An aspartate, set in a helix between a lysine and an arginine, marks the binding site on a DUF86 domain-containing protein from Chloroflexota. A 90-residue minibinder was varied against this target, each round starting from the best design so far, the baseline. All structures and binding effects were computed rather than measured.

Target sequence: MSNEFLDYVEDILDAMEKAEILLDGVTFDELVNDFRINFAVFRALEIVGEATKRLPMTLRDQYPDVPWKEMAGMRDRIIHGYDVVEYKIVWDTIKRRIPIVRPHIQQILEDYEGA

Starting binder: MADISAEEKERLLAAVFSILDEIGNWGDEEEKQDIADFISSPLATNSQKVYYLVDRLKWYAAGRGELEERADRLADEYLGLVAEAARRQQ

Folding the sequences together gives this model.
């Protein structure tokens, strides 16, 4: 029970890693036009948002450099259908933000395993 | 999505960049060029340009206290202007 939030942290980390993998070697045009890629990417980002919402605020307060609010809002960014601007936001999130945030998420797991 | 005026876009983008300037070290040369290219694109509406830039700002402002609050208020102002533009187009 006391460690069940770590399952959500693991879900976030796994989904972030999968999102990066899904776009490795993929062009923006392929993201927009290949539903096998964009459905999987949207699902990965949905998992990040939903798992983030389940984390206790006390955990989030310990890691103020993590953009928890923006992570929790990921689902809202992708639910309006396939506007090109929404794809560009998804692309930039995975290519430019997730690689920066993911090591901080990994650090949470390491901190709790070392405690 | 209803389009805001060019003047509204310029004012909102100036506010976005003002906050980014206060944040400082907020991206590399490639990202800044990508943003400049998008803002210049004729394929995006004024509303789309502001939406994209507000999203980028919110990522950089996250966890930064008053800067995050200013980014959130700017996002709310943007949504209000889009709603007003939608009423004008009806």
């Amino acid at each position: 029970m006391s460690n069940e939030f770590l399952d959500y942290v693991e879900d976030i980390l796994d989904a972030m890693e999968k999102a990066e993998i899904l776009l490795d070697g993929v062009t923006f045009d392929e993201l927009v036009n290949d539903f096998r890629i964009n459905f999987a990417v949207f699902r990965a980002l949905e998992i990040v948002g939903e798992a983030t919402k389940r984390l206790p605020m006390t955990l989030r307060d310990q890691y103020p450099d993590v953009p928890w609010k923006e992570m929790a809002g990921m689902r809202d960014r992708i639910i309006h259908g396939y506007d090109v601007v929404e794809y560009k936001i998804v692309w930039d999130t995975i290519k430019r933000r997730i690689p920066i945030v993911r090591p901080h998420i990994q650090q949470i797991l390491e901190d709790y395993e070392g405690a | 999505m209803a389009d805001i005026s060019a003047e509204e876009k310029e004012r909102l983008l100036a506010a976005v960049f003002s906050i980014l300037d206060e944040i400082g070290n907020w991206g590399d040369e490639e990202e800044k060029q990508d943003i400049a290219d998008f803002i210049s694109s004729p394929l995006a509406t004024n509303s789309q340009k502001v939406y994209y830039l507000v999203d980028r700002l919110k990522w950089y402002a996250a966890g930064r206290g008053e800067l995050e609050e200013r980014a959130d208020r700017l996002a709310d102002e943007y949504l209000g202007l889009v709603a007003e533009a939608a009423r004008r187009q009806q």

The changed residues were always the binder's. Most of its interface came from helix 3, where Trp59 lay against the target's Pro67, Met71, Met74 and their neighbours.

## Round 1: Lys58 and Gly63

The first round changed Lys58 to Arg and Gly63 to Ile. The lysine had rested against target Glu70, while the glycine only grazed Pro64. Together the changes were predicted to help binding, and they became the baseline.

Ile63 packed against target Pro67 and Val101, whereas Arg58 sat near the like-charged Lys69. Covering nonpolar surface that glycine could not reach probably helped, though neither change was tested alone.

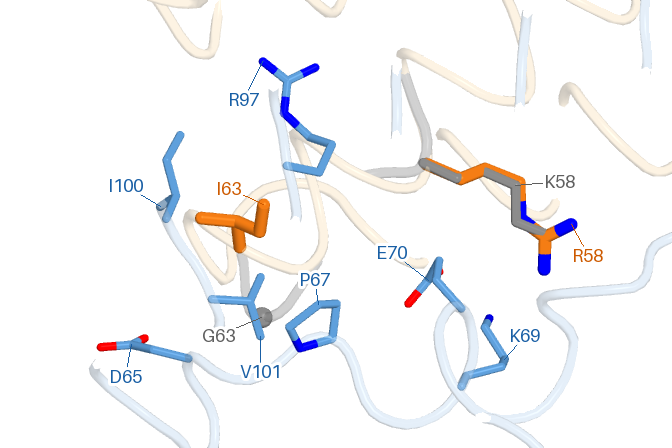
Gly63 to Ile and Lys58 to Arg near target Pro67, Lys69, Glu70 and Val101, with old side chains gray, new ones orange and target residues blue. Throughout, dashed lines are the polar contacts of just the one model drawn; the text counts only contacts that most of the models share.

## Round 2: Glu30 and Tyr52

Next came Glu30 to Val and Tyr52 to Phe. Glu30 had hardly reached target Arg96, while Tyr52 packed against Lys88 and Asp92 and hydrogen-bonded to the aspartate. The computed outcome was a loss, and the baseline stood.

Val30 remained peripheral. Phe52 kept the packing but, lacking a hydroxyl, gave up the hydrogen bond, a plausible cost beside a charged carboxylate.

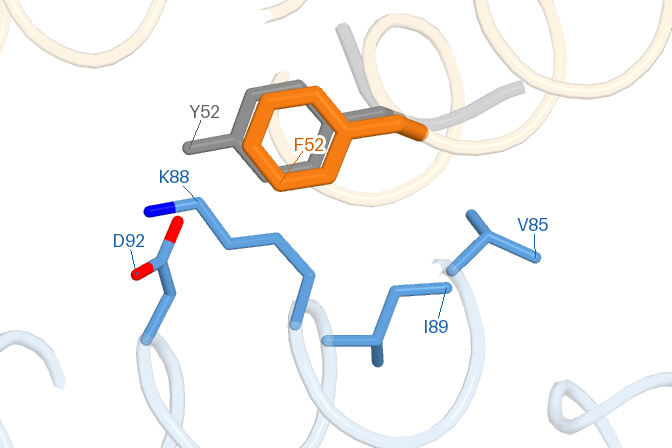
Tyr52 to Phe beside target Lys88 and Asp92.

## Round 3: Tyr52 and Tyr78

Tyr52, the partner of target Lys88 and Asp92, went to Glu, and Tyr78, which had no lasting target contact, went to Asn. In silico, affinity fell sharply, and the pair was dropped.

The complex could not be modelled with confidence, so explanations are tentative. Glutamate may have repelled target Asp92, or losing Tyr78 may have unsettled the binder's fold.

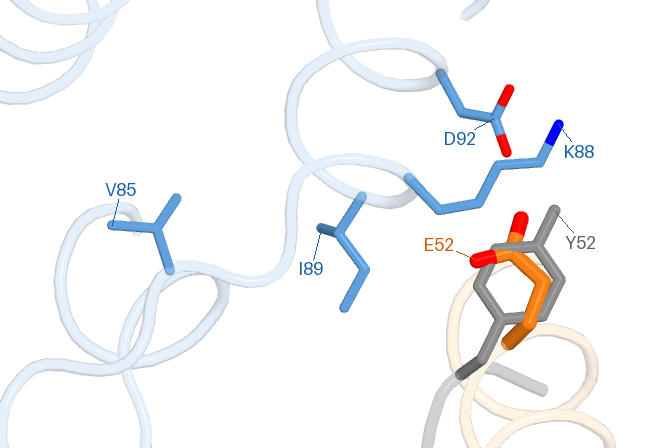
Tyr52 to Glu, with target Val85, Lys88, Ile89 and Asp92.

## Round 4: Met1 and Tyr52

This round combined Met1 to Ile, away from the interface, with Tyr52 to Trp, again facing target Lys88 and Asp92. The modelled variant was seemingly a much weaker binder and was discarded.

Ile1 stayed clear of the target. Trp52 still hydrogen-bonded to Asp92 and added packing on Val85 and Ile89, so its contacts did not explain the loss. The larger ring may have fitted awkwardly.

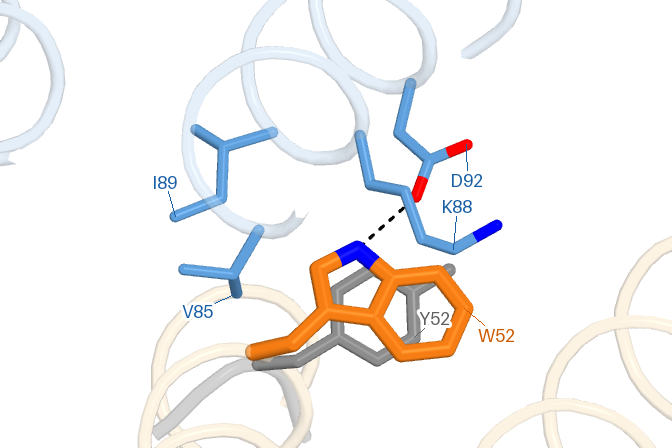
Tyr52 to Trp among target Val85, Lys88, Ile89 and Asp92.

## Round 5: Phe38 and Tyr51

Phe38, lying against target Val85 and Lys88, was changed to Tyr, and Tyr51, against Val85 and Ile89, to Lys. According to the prediction, the binder became far worse at holding the target, so neither change was kept.

No reliable pose emerged. Both original rings had covered nonpolar surface, which would probably accommodate a charge or an extra hydroxyl poorly.

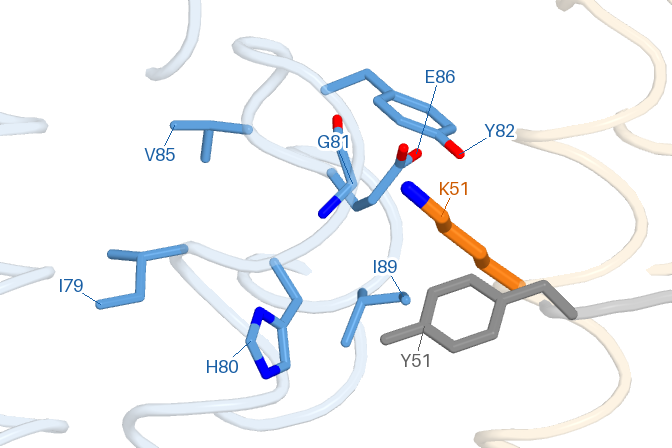
Tyr51 to Lys, with target Tyr82, Val85, Glu86 and Ile89.

## Round 6: Ser47 and Asp55

Consider Ser47 to Asn with Asp55 to Glu. The serine had no persistent contact, and the aspartate leaned on target Ile89. The pair was predicted to hurt binding badly and was set aside.

Asn47 packed and hydrogen-bonded with target Tyr82, and Glu55 still touched Ile89. However, binder Arg56 and Tyr60 lost hydrogen bonds to target Thr93 and Arg97, suggesting that the longer side chains disturbed how the helix sat.

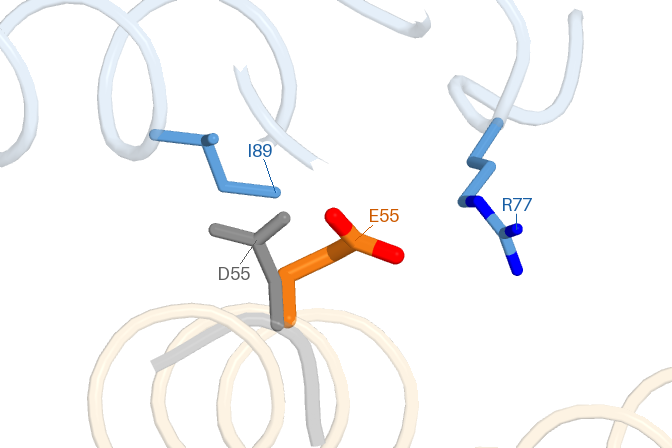
Asp55 to Glu near target Arg77 and Ile89.

## Round 7: Asp34 and Ile63

Here the changes were Asp34 to Glu and Ile63 to Gly. Asp34 had formed salt bridges with target Lys88 and Arg96, and Ile63 had covered Pro67 and Val101. Against the baseline, which was retained, the computed result was a loss.

Glu34 kept only the Arg96 bridge, and Gly63 left the nonpolar patch bare. Either could account for the decline.

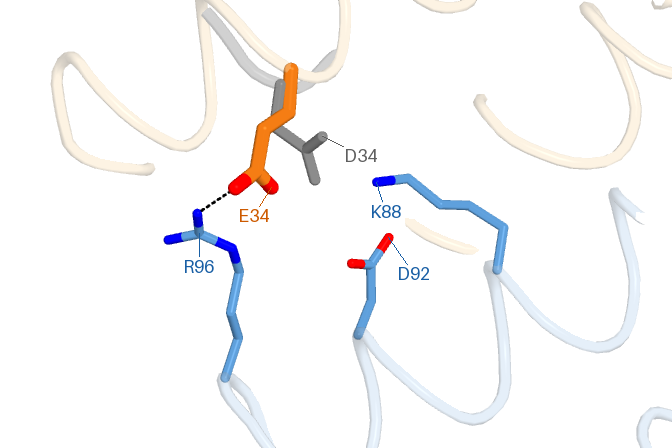
Asp34 to Glu facing target Lys88, Asp92 and Arg96.

## Round 8: Tyr60 and Asp72

Tyr60, packed and hydrogen-bonded against target Arg97, became Trp, while Asp72, salt-bridged to target Lys69, became Gln. Predicted affinity went down, and the baseline stayed.

Trp60 packed on target Arg97 and Ile100 without the hydrogen bond, and Gln72 made no lasting contact. The added packing apparently did not make up for the polar interactions lost.

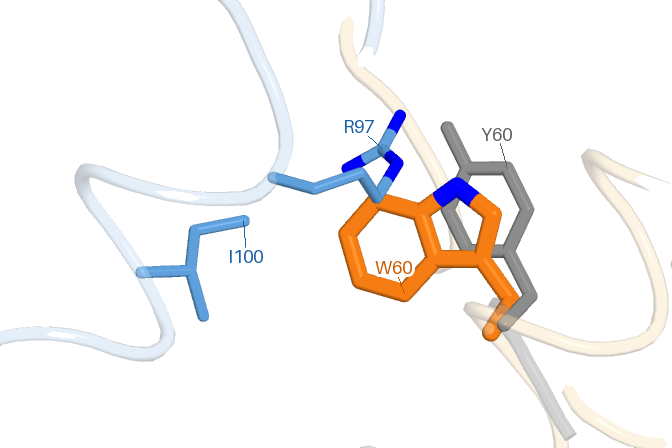
Tyr60 to Trp beside target Arg97 and Ile100.

## Round 9: Arg56 and Tyr60

This round paired Arg56 to Gln with Tyr60 to Val. Arg56 had hydrogen-bonded to target Thr93 but lay close to the positive Arg97, the partner of binder Tyr60. Modelled with the target, the variant appeared to be a stronger binder, and it became the new baseline.

Gln56 hydrogen-bonded to target Arg97, Val60 scarcely touched that arginine, and binder Ile63 now packed against it. Replacing repulsion with a neutral hydrogen bond probably helped, and the smaller valine may have made room. Their separate contributions remained unknown.

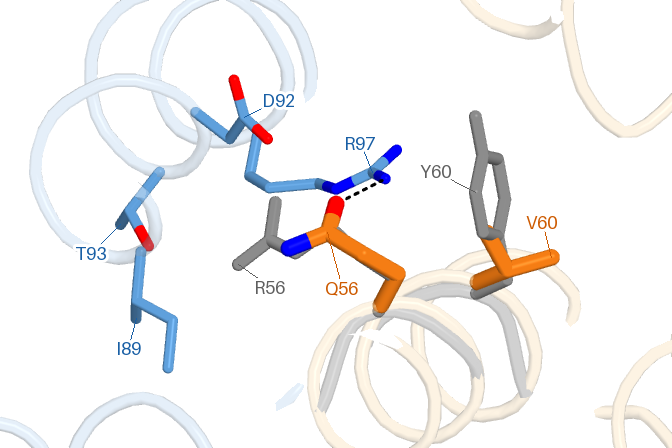
Arg56 to Gln and Tyr60 to Val near target Thr93 and Arg97.

## Round 10: Asp55 and Gln56

The next changes were Asp55 to Met and Gln56 to Arg. In this baseline Asp55 bridged to target Arg77 and touched Ile89, while Gln56 bonded to Arg97. The prediction made the binder much worse at holding the target, and both were rejected.

Met55 kept only the Ile89 packing. Arg56 paired with target Asp92 but sat near Arg96 and Arg97, so its new salt bridge likely came at the price of repulsion.

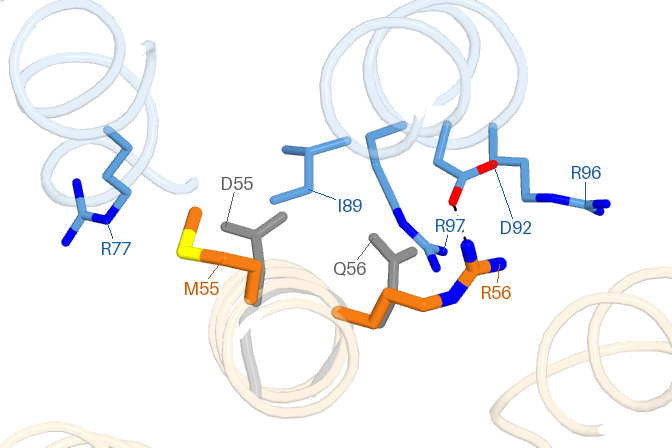
Gln56 to Arg and Asp55 to Met, with target Arg77, Ile89, Asp92, Arg96 and Arg97.

## Round 11: Asp34 and Ile63

Now take Asp34 to Gly with Ile63 to Val. The aspartate had bridged target Lys88 and Arg96, and the isoleucine had packed on Pro67, Arg97 and Val101. Binding was predicted to suffer greatly, so the baseline held.

Gly34 lost both bridges and may also have loosened its helix. Val63 merely brushed target Asp65, seemingly too short to fill the isoleucine's place.

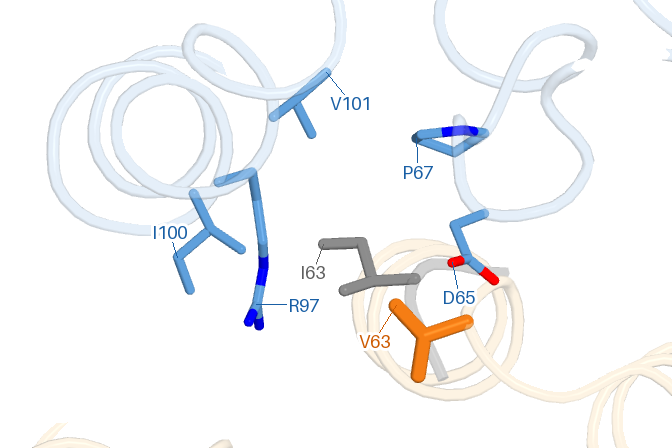
Ile63 to Val near target Asp65, Pro67, Arg97 and Val101.

## Round 12: Asp55 and Ile63

Asp55, the partner of target Arg77 and Ile89, was changed to Asn, and Ile63, on Pro67, Arg97 and Val101, to Pro. The computed outcome was a loss, and the variant went no further.

Asn55 still touched target Ile89 but offered Arg77 only a neutral hydrogen bond. Pro63 packed on Asp65 instead of the nonpolar patch. Both were plausibly poorer substitutes, and proline can also distort a helix.

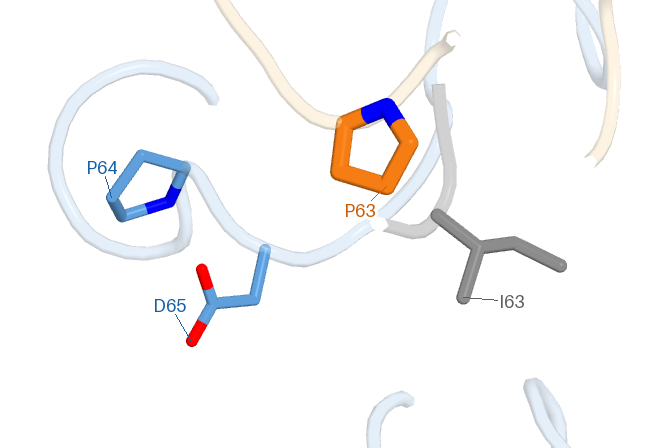
Ile63 to Pro beside target Pro64 and Asp65.

## Round 13: Gln48 and Arg58

This round tried Gln48 to Val and Arg58 to Leu. Gln48 had hydrogen-bonded to target Asp83 and packed on Val85, while Arg58 lay near Lys69. In silico, affinity dropped, leaving the baseline in place.

Val48 kept the packing without the bond, and Leu58 only skimmed target Glu70 and Arg77. Removing the like charge apparently could not offset losing the Asp83 bond and binder Ile63's contact with target Val101.

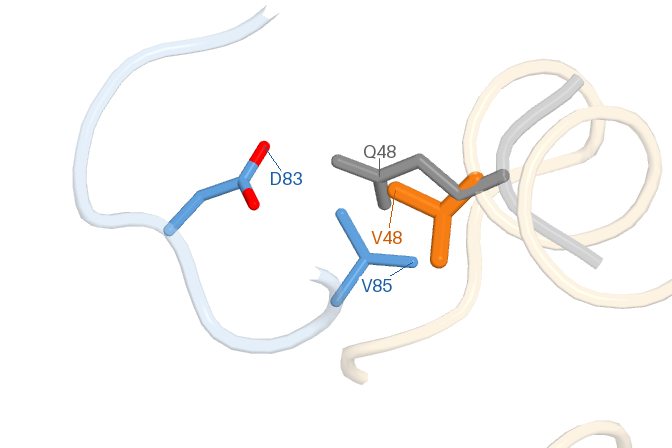
Gln48 to Val beside target Asp83 and Val85.

## Round 14: Ile63 and Asp72

Ile63 to Val returned, this time with Asp72 to Ser. The isoleucine had covered target Pro67, Arg97 and Val101, and the aspartate had paired with Lys69. The modelled variant seemed a far weaker binder and was not kept.

Its pose was too uncertain to read contacts from. Shortening a packing residue while removing a salt bridge may have weakened this end of the interface.

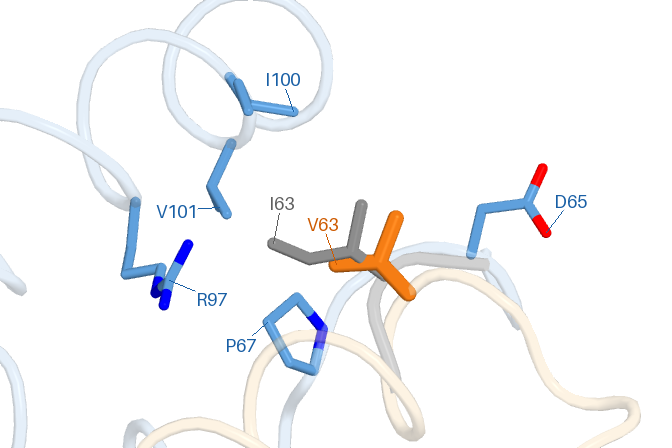
Ile63 to Val, with target Pro67, Arg97, Ile100 and Val101.

## Round 15: Leu79 and Leu81

Leu79 to Phe and Leu81 to Ile altered helix 4 residues with no regular target contact. The binder was predicted to hold the target about as well as before, and the baseline was kept.

Neither new side chain engaged the target, and the fold presumably tolerated these nonpolar swaps.

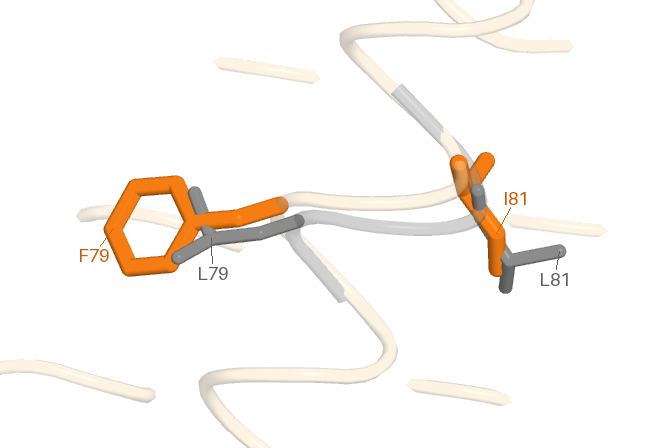
Leu79 to Phe and Leu81 to Ile, with no target residue near enough to draw.

## Round 16: Gln48 and Ala62

Next were Gln48 to His and Ala62 to Ser. Gln48 had engaged target Asp83 and Val85, and Ala62 had nestled against Pro67 and Glu70. The pair was expected to harm binding severely and was dropped.

His48 kept the Asp83 bond but left Val85, and Ser62 touched only Pro67. Binder Ile63 also lost target Arg97 and Val101, suggesting that the disturbance spread to neighbouring packing.

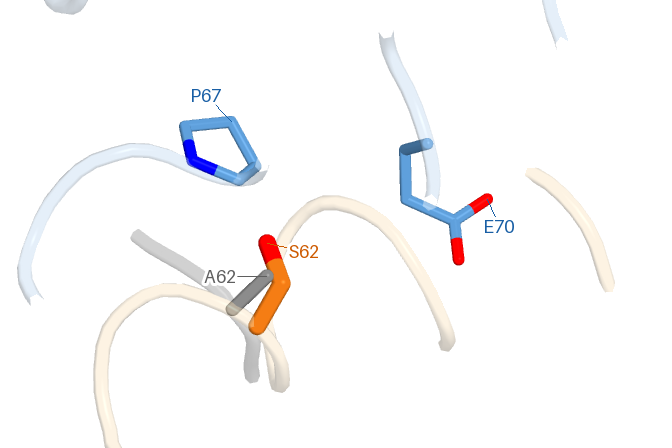
Ala62 to Ser beside target Pro67 and Glu70.

## Round 17: Glu31 and Asp55

Glu31 to Ala accompanied Asp55 to Asn. Glu31 had packed on target Arg96 and bridged to Arg97, while Asp55 bridged to Arg77 and touched Ile89. The computed result was a large loss, so the baseline remained.

Ala31 and Asn55 kept their packing, but both salt bridges vanished. This arginine-rich surface probably needed its negative partners.

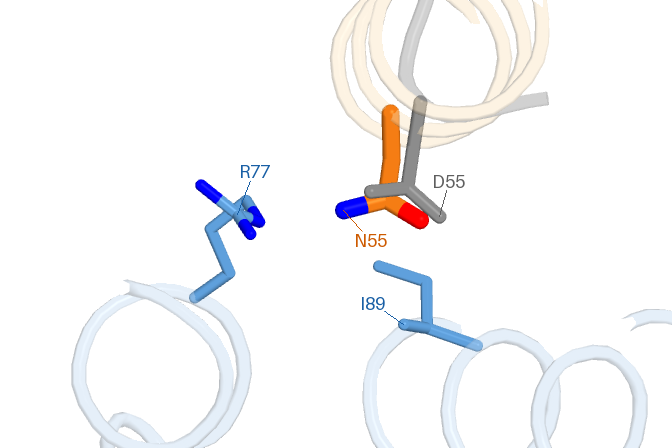
Asp55 to Asn near target Arg77 and Ile89.

## Round 18: Gln48 and Ala62

Gln48, against target Asp83 and Val85, was changed to Leu, and Ala62, against Pro67 and Glu70, to Phe. Predicted affinity fell steeply, and the changes were discarded.

Leu48 made only glancing contact. Phe62 packed on target Asp65, Val66 and Pro67, but binder Trp59 lost target Thr93, and binder Ile63 lost Arg97 and Val101. The bulky ring may have levered the helix away.

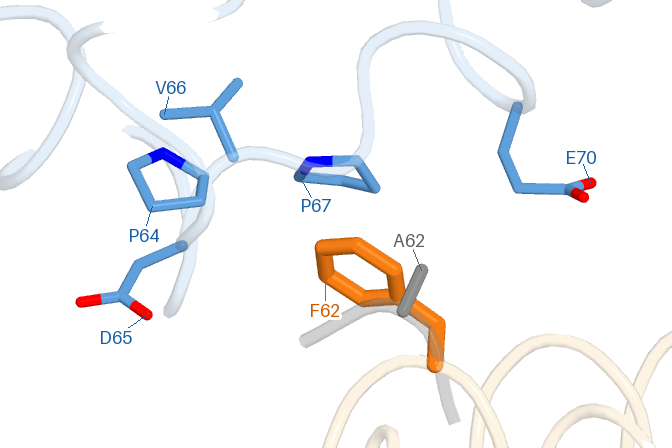
Ala62 to Phe, with target Asp65, Val66, Pro67 and Glu70.

## What the predictions favored

The best design was the round 9 baseline, carrying Arg56 to Gln, Lys58 to Arg, Tyr60 to Val and Gly63 to Ile. It was predicted to bind far better than the start, with a confidently modelled interface.

Final binder: MADISAEEKERLLAAVFSILDEIGNWGDEEEKQDIADFISSPLATNSQKVYYLVDQLRWVAAIRGELEERADRLADEYLGLVAEAARRQQ

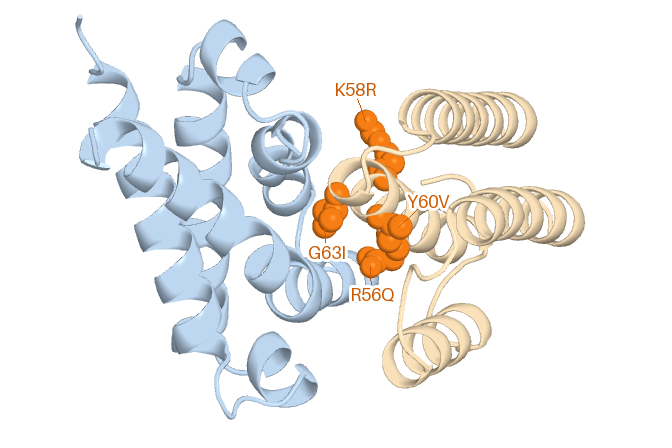
The final complex, with the target pale blue, the binder pale orange and side chains that differ from the start as orange spheres.

Because changes came in pairs, preferences at single positions are inferences. The predictions favored nonpolar coverage around binder Trp59, which was never varied: a small Ala62 against target Pro67, and Ile63 reaching Pro67, Arg97 and Val101. They also favored the rings of binder Phe38 and Tyr51 over the target's Val85, Lys88 and Ile89.

Around that packing, they favored acidic side chains facing the target's positive charges: Glu31 at Arg97, Asp34 at Lys88 and Arg96, Asp55 at Arg77, and Asp72 at Lys69. Neutral hydrogen bonds came from binder Gln48 to target Asp83, Tyr52 to Asp92, and Gln56 to Arg97.

The predictions argued against a positive charge at binder position 56, a shorter side chain at 63, extra bulk at 52 or 62, and lengthening or neutralizing the aspartates at 34 and 55. New contacts generally failed to pay off when they came at the expense of existing ones.